User: The target is an HPA2-related acetyltransferase from Hahella: MREDADVRFIPLKTNQLSEAFAAYKAGLYTSIDTAFGWDEDYQTQRFHRSYAVEDLYWIFRADNRVGLICYRLLEDALHLHLALIFKEAQRQGLGSQVMEQLRRLTQDNNRPVTLSSFKSNPDAVRFYQRHGYRITGEDAHFFELTRDCNQRD
The starting nanobody is: QVQLQESGGGLVQPGGSLRLSCAASGFIFRYMIMSWVRQAPGEGREWVSSIRTYSDSTYYDDSVKGRFTIARDNVKNTLYLLMDSLKSDDTAVYYCTTERNAVTDGPGYIVWGQGTQVTVSS

Here is the predicted structure of the unmutated complex.
Amino acid sequence: MREDADVRFIPLKTNQLSEAFAAYKAGLYTSIDTAFGWDEDYQTQRFHRSYAVEDLYWIFRADNRVGLICYRLLEDALHLHLALIFKEAQRQGLGSQVMEQLRRLTQDNNRPVTLSSFKSNPDAVRFYQRHGYRITGEDAHFFELTRDCNQRD
Amino acid sequence: QVQLQESGGGLVQPGGSLRLSCAASGFIFRYMIMSWVRQAPGEGREWVSSIRTYSDSTYYDDSVKGRFTIARDNVKNTLYLLMDSLKSDDTAVYYCTTERNAVTDGPGYIVWGQGTQVTVSS
């Protein structure tokens, strides 16, 4: 038996989309409400504009659903849009396991992984850099980060 | 700098057609979900259509289904809205939009263009 079960990404079914929005809200309500104010109709419409069911996956560890991930698989890259670990599952190294699963998903086709992170969240930027991401661009509020599909730690 | 610039609006008679364009720069266009949103005077914003630029998936509000077609050109980084069978109710400023997002922090900023006016009248 492995030390911990690897995480798996299980595709969302169309009939789970409202459940995914509920998970999104549970994970992000406080930060969105603080920054912008939470308007339920607006945030519902925004979720459906920004999250296609084809790009959504549940994160599982063994038989337990522990998070929600949105990634966009392109011919030449994987773009990570959202990775959300449920509050009850936090502090268990799942962030690193998600990054390892993304590495496995992109190895066979030599796809880099791209993502955006706020400049104002240096802890997140350091986390990505520890996992082999480098800053490849920026604008006023965001760094763009890329992990090339090489074999280095 | 992320920029969106719409063009192609104008005055047209009922039943006519227009093609809107939105030139995008400052981000990687082919990763995005791009949208058209419209706003008539004195009214709120109304979502019209969206497209995943990395696939052929398109989405339409019921009021425009069958009349409007959203499209993209990933070489030119350009979003389009082909509007057929226009009605007076379609009169509005049309904006293209996209959303920047931080992976673990959630939504960042909605990027809006300046808008292009569409007026449907006889």
Where do they meet?

Model: The nanobody's CDR3 lies against the target strands carrying Leu80 to Ala83 and Leu115 to Phe118, and reaches target Arg46 on a helix. CDR1 and CDR2 cover target Asp55, Arg72, Leu74 and Asp76. Numbering is sequential along each chain, with no antibody scheme. Every structure and binding effect here is computed, not measured.

User: What does Tyr54His + Gly106Tyr do to the nanobody?

Model: Predicted binding is greatly reduced. In the parent, Tyr54 hydrogen-bonds to target Asp55 and Arg72, while Gly106 only grazes target Leu28. The candidate has no reliable placement, so lost bonds at 54 and crowding at 106 are only possibilities.

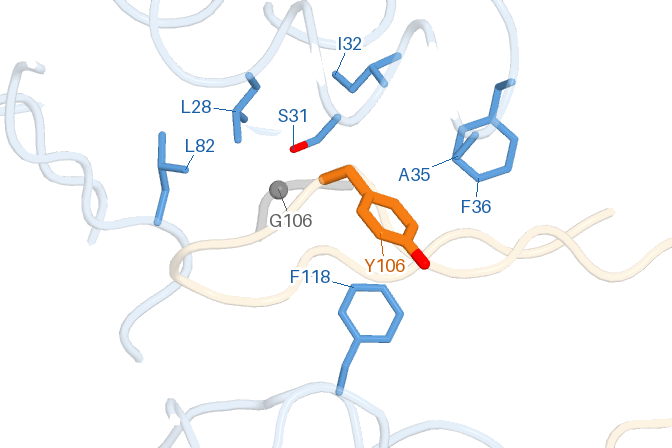
Gly106Tyr near target Leu28, Ile32 and Phe118, with the old residue gray, the new one orange and target residues blue. Only one of the repeated predictions is pictured each time, with dashes for its possible hydrogen bonds; the text goes by what most predictions agree on, which may be fewer bonds.

User: And Ser35Asp + Val103Asn?

Model: This candidate ranks worse. Asp35 in CDR1 gains a salt bridge to target Arg46. Asn103 in CDR3 bonds to target Tyr128 but loses valine's backbone bond to target Ala83. A polar amide may be costly among target Leu80, Leu82 and Leu115.

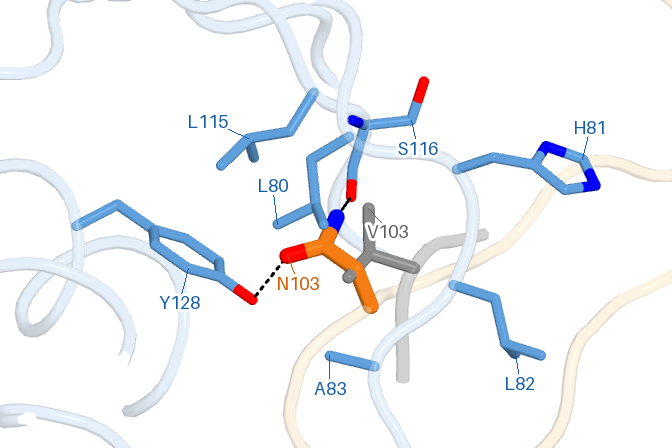
Val103Asn among target Leu80, Leu82, Ala83, Leu115 and Tyr128.

User: What about Tyr31Leu + Ala102Trp?

Model: It is expected to be a much weaker binder. The parent's Tyr31 rests against target Leu74, Ala77, His79 and Thr114, and Ala102 against target Ser117 and Phe118. No dependable complex emerges, though leucine may cover the first patch poorly, or tryptophan may overfill the second.

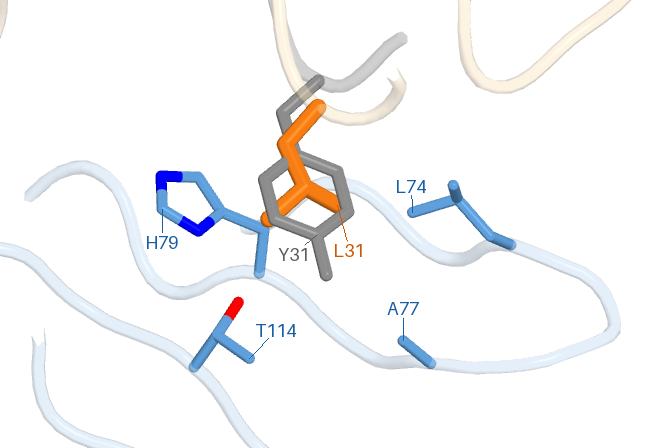
Tyr31Leu beside target Leu74, Ala77, His79 and Thr114.

User: How does Ala102Ser + Gly106Gln fare?

Model: Predicted binding is essentially unchanged, so the starting design remains the parent. Ser102 keeps contact with target Phe118 but not Ser117, and Gln106 also reaches that ring. The CDR3 loop seems to tolerate this polar pair without benefiting.

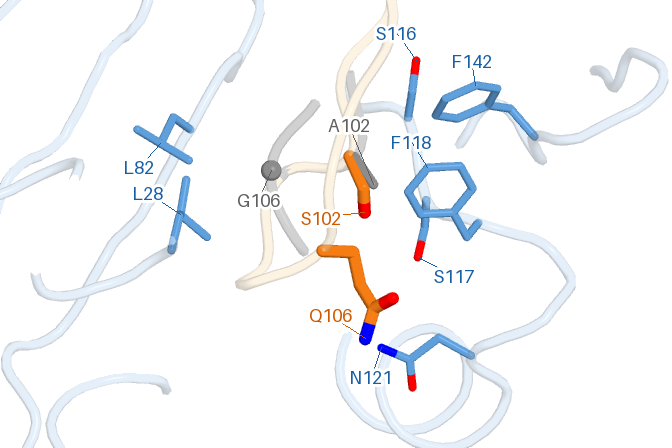
Ala102Ser + Gly106Gln near target Leu28, Ser117 and Phe118.

User: What happens with Ile28Thr + Pro107Ile?

Model: Predicted affinity increases, and this candidate becomes the parent. Binder position 28 makes no lasting contact either way. In CDR3, Pro107 lies against target Ile32, whereas Ile107 reaches target Ser31, Phe36 and Phe118. Binder Asn101 also gains a hydrogen bond to target Arg46. Better hydrophobic packing at 107 is plausible, though neither mutation is tested alone.

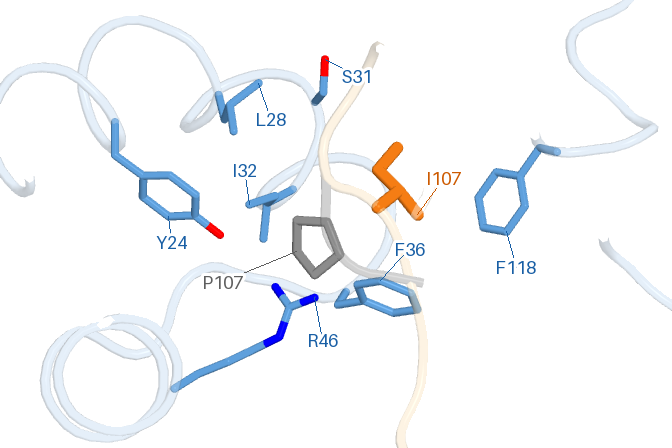
Pro107Ile among target Ser31, Ile32, Phe36 and Phe118.

User: And Tyr54Trp + Val103Trp?

Model: It ranks far worse. The parent's Tyr54 bonds to target Asp55, and Val103 nestles among target Leu80, Leu82, Leu115 and Tyr128. The candidate cannot be placed with confidence; an indole may be too bulky at either site.

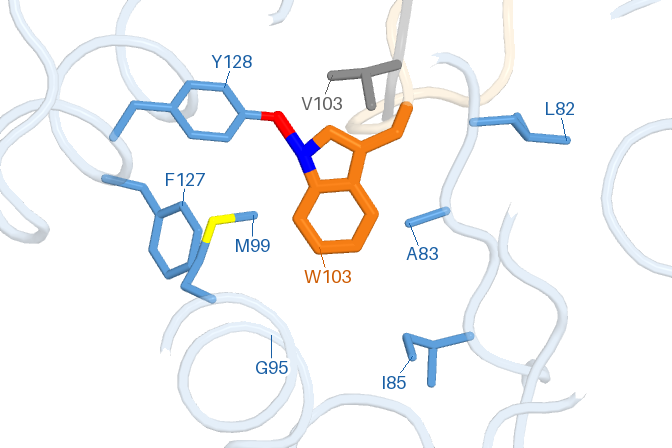
Val103Trp with target Leu82, Ala83, Met99, Phe127 and Tyr128.

User: What about Val103Ile + Thr104Phe?

Model: This is predicted to bind worse. Ile103 keeps the backbone bond to target Ala83 but loses the one to target Ser116. Phe104 reaches target Val98, Met99 and Phe127, giving up threonine's hydrogen bond to target Tyr128. The added hydrophobic contact apparently fails to repay the lost bonds.

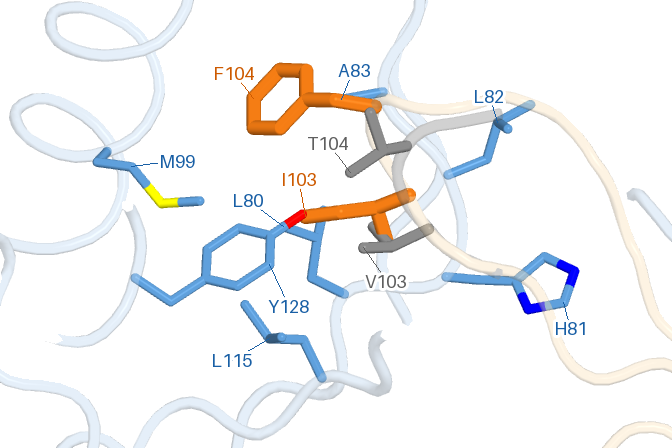
Val103Ile + Thr104Phe near target Ala83, Met99, Leu115 and Tyr128.

User: How does Arg30Val + Ile33His compare?

Model: Predicted affinity decreases sharply. Val30 loses arginine's salt bridge to target Asp76 and its packing against target Leu74. Ile33 sits against target Ser50 and Arg72, whereas His33 merely brushes target Arg49. Binder Tyr31, Arg52 and Tyr54 also lose polar contacts, suggesting that CDR1 and CDR2 loosen together.

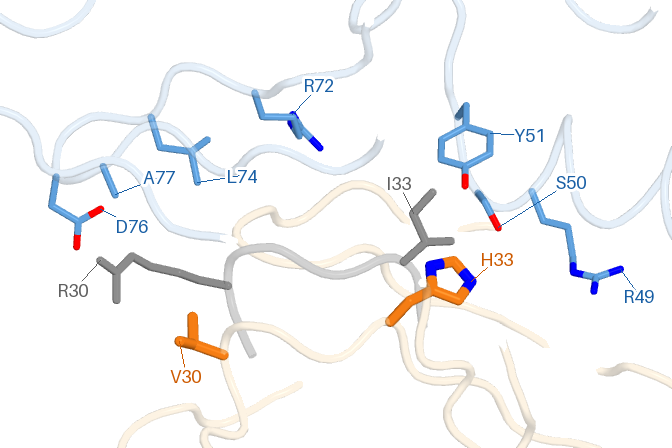
Arg30Val + Ile33His near target Ser50, Arg72, Leu74 and Asp76.

User: And Arg30Lys + Val103Ala?

Model: The candidate is expected to be a stronger binder, and both mutations carry forward. Lys30 preserves the contacts with target Leu74 and Asp76. Ala103 touches less than valine but keeps the backbone bonds to target Ala83 and Ser116, while binder Ile110 gains a backbone bond to target Tyr42. A smaller side chain may let CDR3 settle better, although lysine could also contribute.

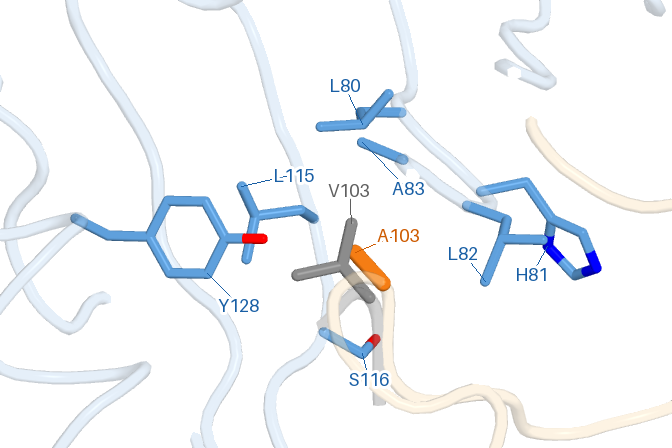
Val103Ala beside target Leu80, Ala83, Leu115 and Ser116.

User: What does Tyr54Val + Ile110Val do?

Model: Predicted binding is reduced. Val54 still touches target Leu74 but no longer reaches target Asp55 or Arg72. Ile110 lies against target Tyr42 and Arg46, whereas Val110 scarcely meets that tyrosine and loses the backbone bond to it. Both replacements seem too short, despite new polar contacts elsewhere.

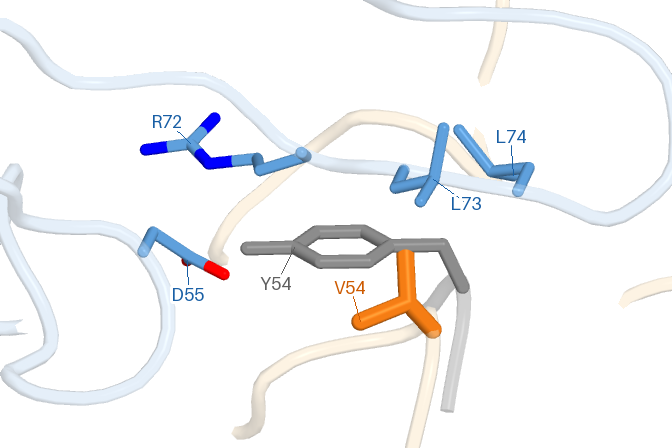
Tyr54Val near target Asp55, Arg72 and Leu74.

User: How about Tyr31Phe + Thr104Ser?

Model: It ranks worse. Phe31 keeps tyrosine's contacts, and Ser104 still bonds to target Tyr128 but loses threonine's packing against target Ala124. Bonds from binder Arg100 to target Ser116 and binder Ile110 to target Tyr42 also disappear. These changes do not show which mutation is responsible.

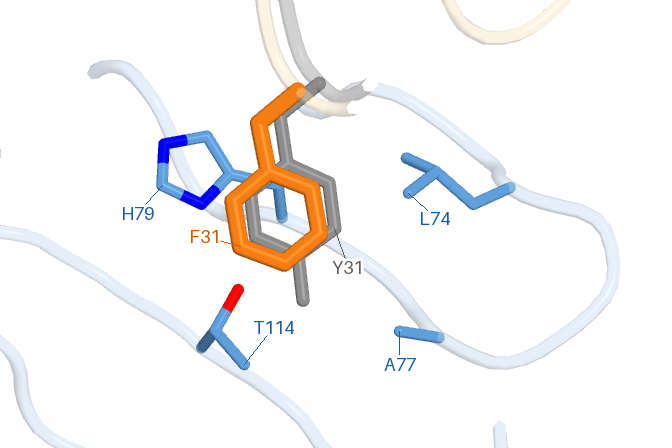
Tyr31Phe against target Leu74, Ala77, His79 and Thr114.

User: And Tyr59Arg + Ala102Ile?

Model: This is predicted to bind far worse, with no trustworthy arrangement on the target. The parent's Tyr59, in CDR2, hydrogen-bonds to target Glu54, and Ala102 fits against target Ser117 and Phe118. Crowding at 102 would agree with the tryptophan and serine candidates, but Arg59 may also matter.

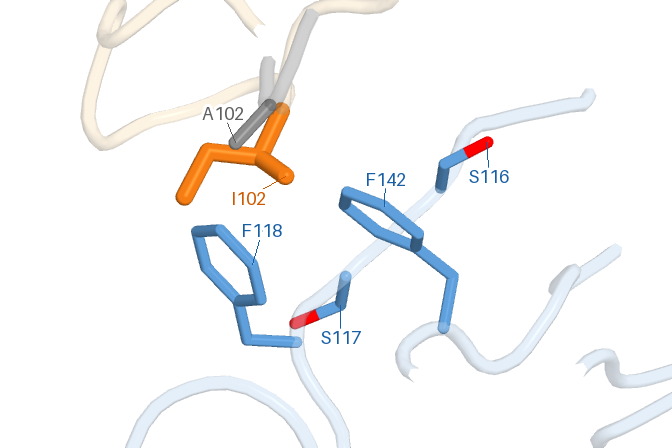
Ala102Ile beside target Ser116, Ser117, Phe118 and Phe142.

User: What happens with Lys30Arg + Gly106Val?

Model: Predicted affinity decreases steeply. Arg30 makes the same contacts as lysine, which points toward position 106. Valine there touches target Leu28 but loses glycine's backbone bond to target Arg46, and binder Asn101 loses its bond to that arginine too. Since glutamine is tolerated in an earlier parent, branching near the backbone may matter more than size alone.

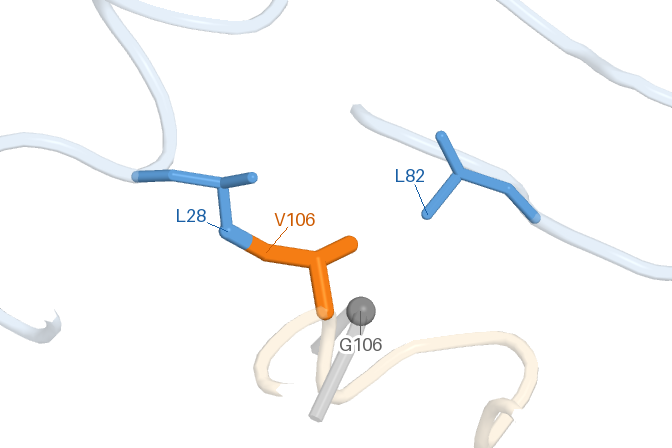
Gly106Val near target Leu28 and Leu82.

User: What about Asn101Ser + Ile110Thr?

Model: Predicted binding is improved, making this the parent. Ser101 keeps the bond to target Arg46 while giving up those to target Tyr51 and His81. Thr110 trades isoleucine's packing for hydrogen bonds to target Tyr42 and Arg49. Binder Glu99 gains a salt bridge to target Arg49, and binder Arg100 a backbone bond to target Arg46. Together, the small hydroxyl side chains seem to suit this charged helix.

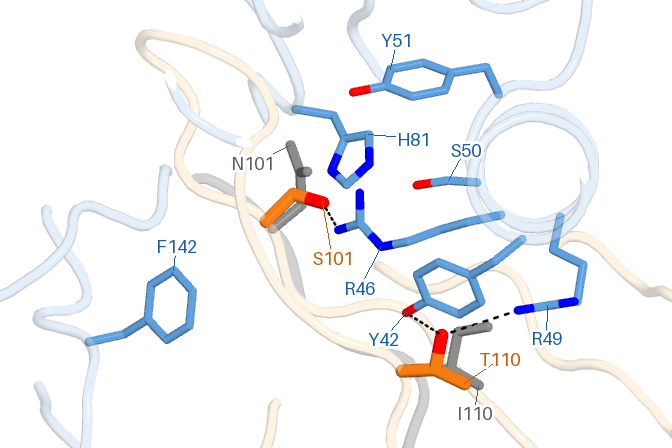
Asn101Ser + Ile110Thr near target Tyr42, Arg46, Arg49 and His81.

User: And Tyr31Phe + Ile33Val?

Model: It ranks far worse. Phe31 retains tyrosine's contacts, but the shorter Val33 only skims target Arg72, where isoleucine rests. Binder Ser101 and Gly106 lose their bonds to target Arg46. Looser packing at 33 is plausible, yet both Phe31 candidates rank worse, so the missing hydroxyl may matter in a way the contacts do not explain.

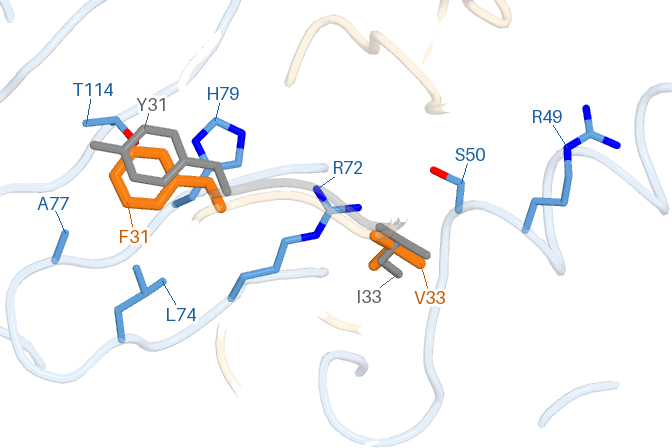
Tyr31Phe + Ile33Val near target Ser50, Arg72, Leu74 and His79.

User: Which design is best overall?

Model: The one carrying Ile28Thr + Arg30Lys + Asn101Ser + Val103Ala + Pro107Ile + Ile110Thr. It is predicted to bind far better than the start, with a confidently modelled interface.
Its sequence is: QVQLQESGGGLVQPGGSLRLSCAASGFTFKYMIMSWVRQAPGEGREWVSSIRTYSDSTYYDDSVKGRFTIARDNVKNTLYLLMDSLKSDDTAVYYCTTERSAATDGIGYTVWGQGTQVTVSS

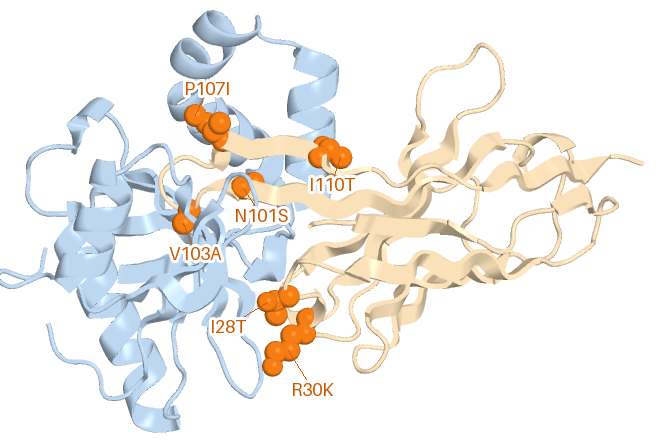
The whole complex, with the target pale blue, the binder pale orange and side chains that differ from the start as orange spheres.

User: What does this target want from a binder?

Model: The mutations come in pairs, so preferences at single positions are inferences. In CDR1 and CDR2, the predictions favor a positive charge at 30 for target Asp76, tyrosines at 31 and 54 around target Leu74, and isoleucine at 33 against target Arg72.

In CDR3, they favor small residues at 102 and 103, with the backbone of 103 bonded to target Ala83 and Ser116. They also favor threonine at 104 for target Tyr128, glycine at 106, and a hydrophobic side chain at 107 near target Phe118. Small hydroxyl residues at 101 and 110 join binder Glu99 in engaging the target helix bearing Tyr42, Arg46 and Arg49.

The predictions disfavor bulk at 102 to 104, asparagine at 103, valine or tyrosine at 106, and replacements that shorten the reach of 31, 33 or 54. Extra side-chain contact tends to rank worse when it costs CDR3 its backbone hydrogen bonds.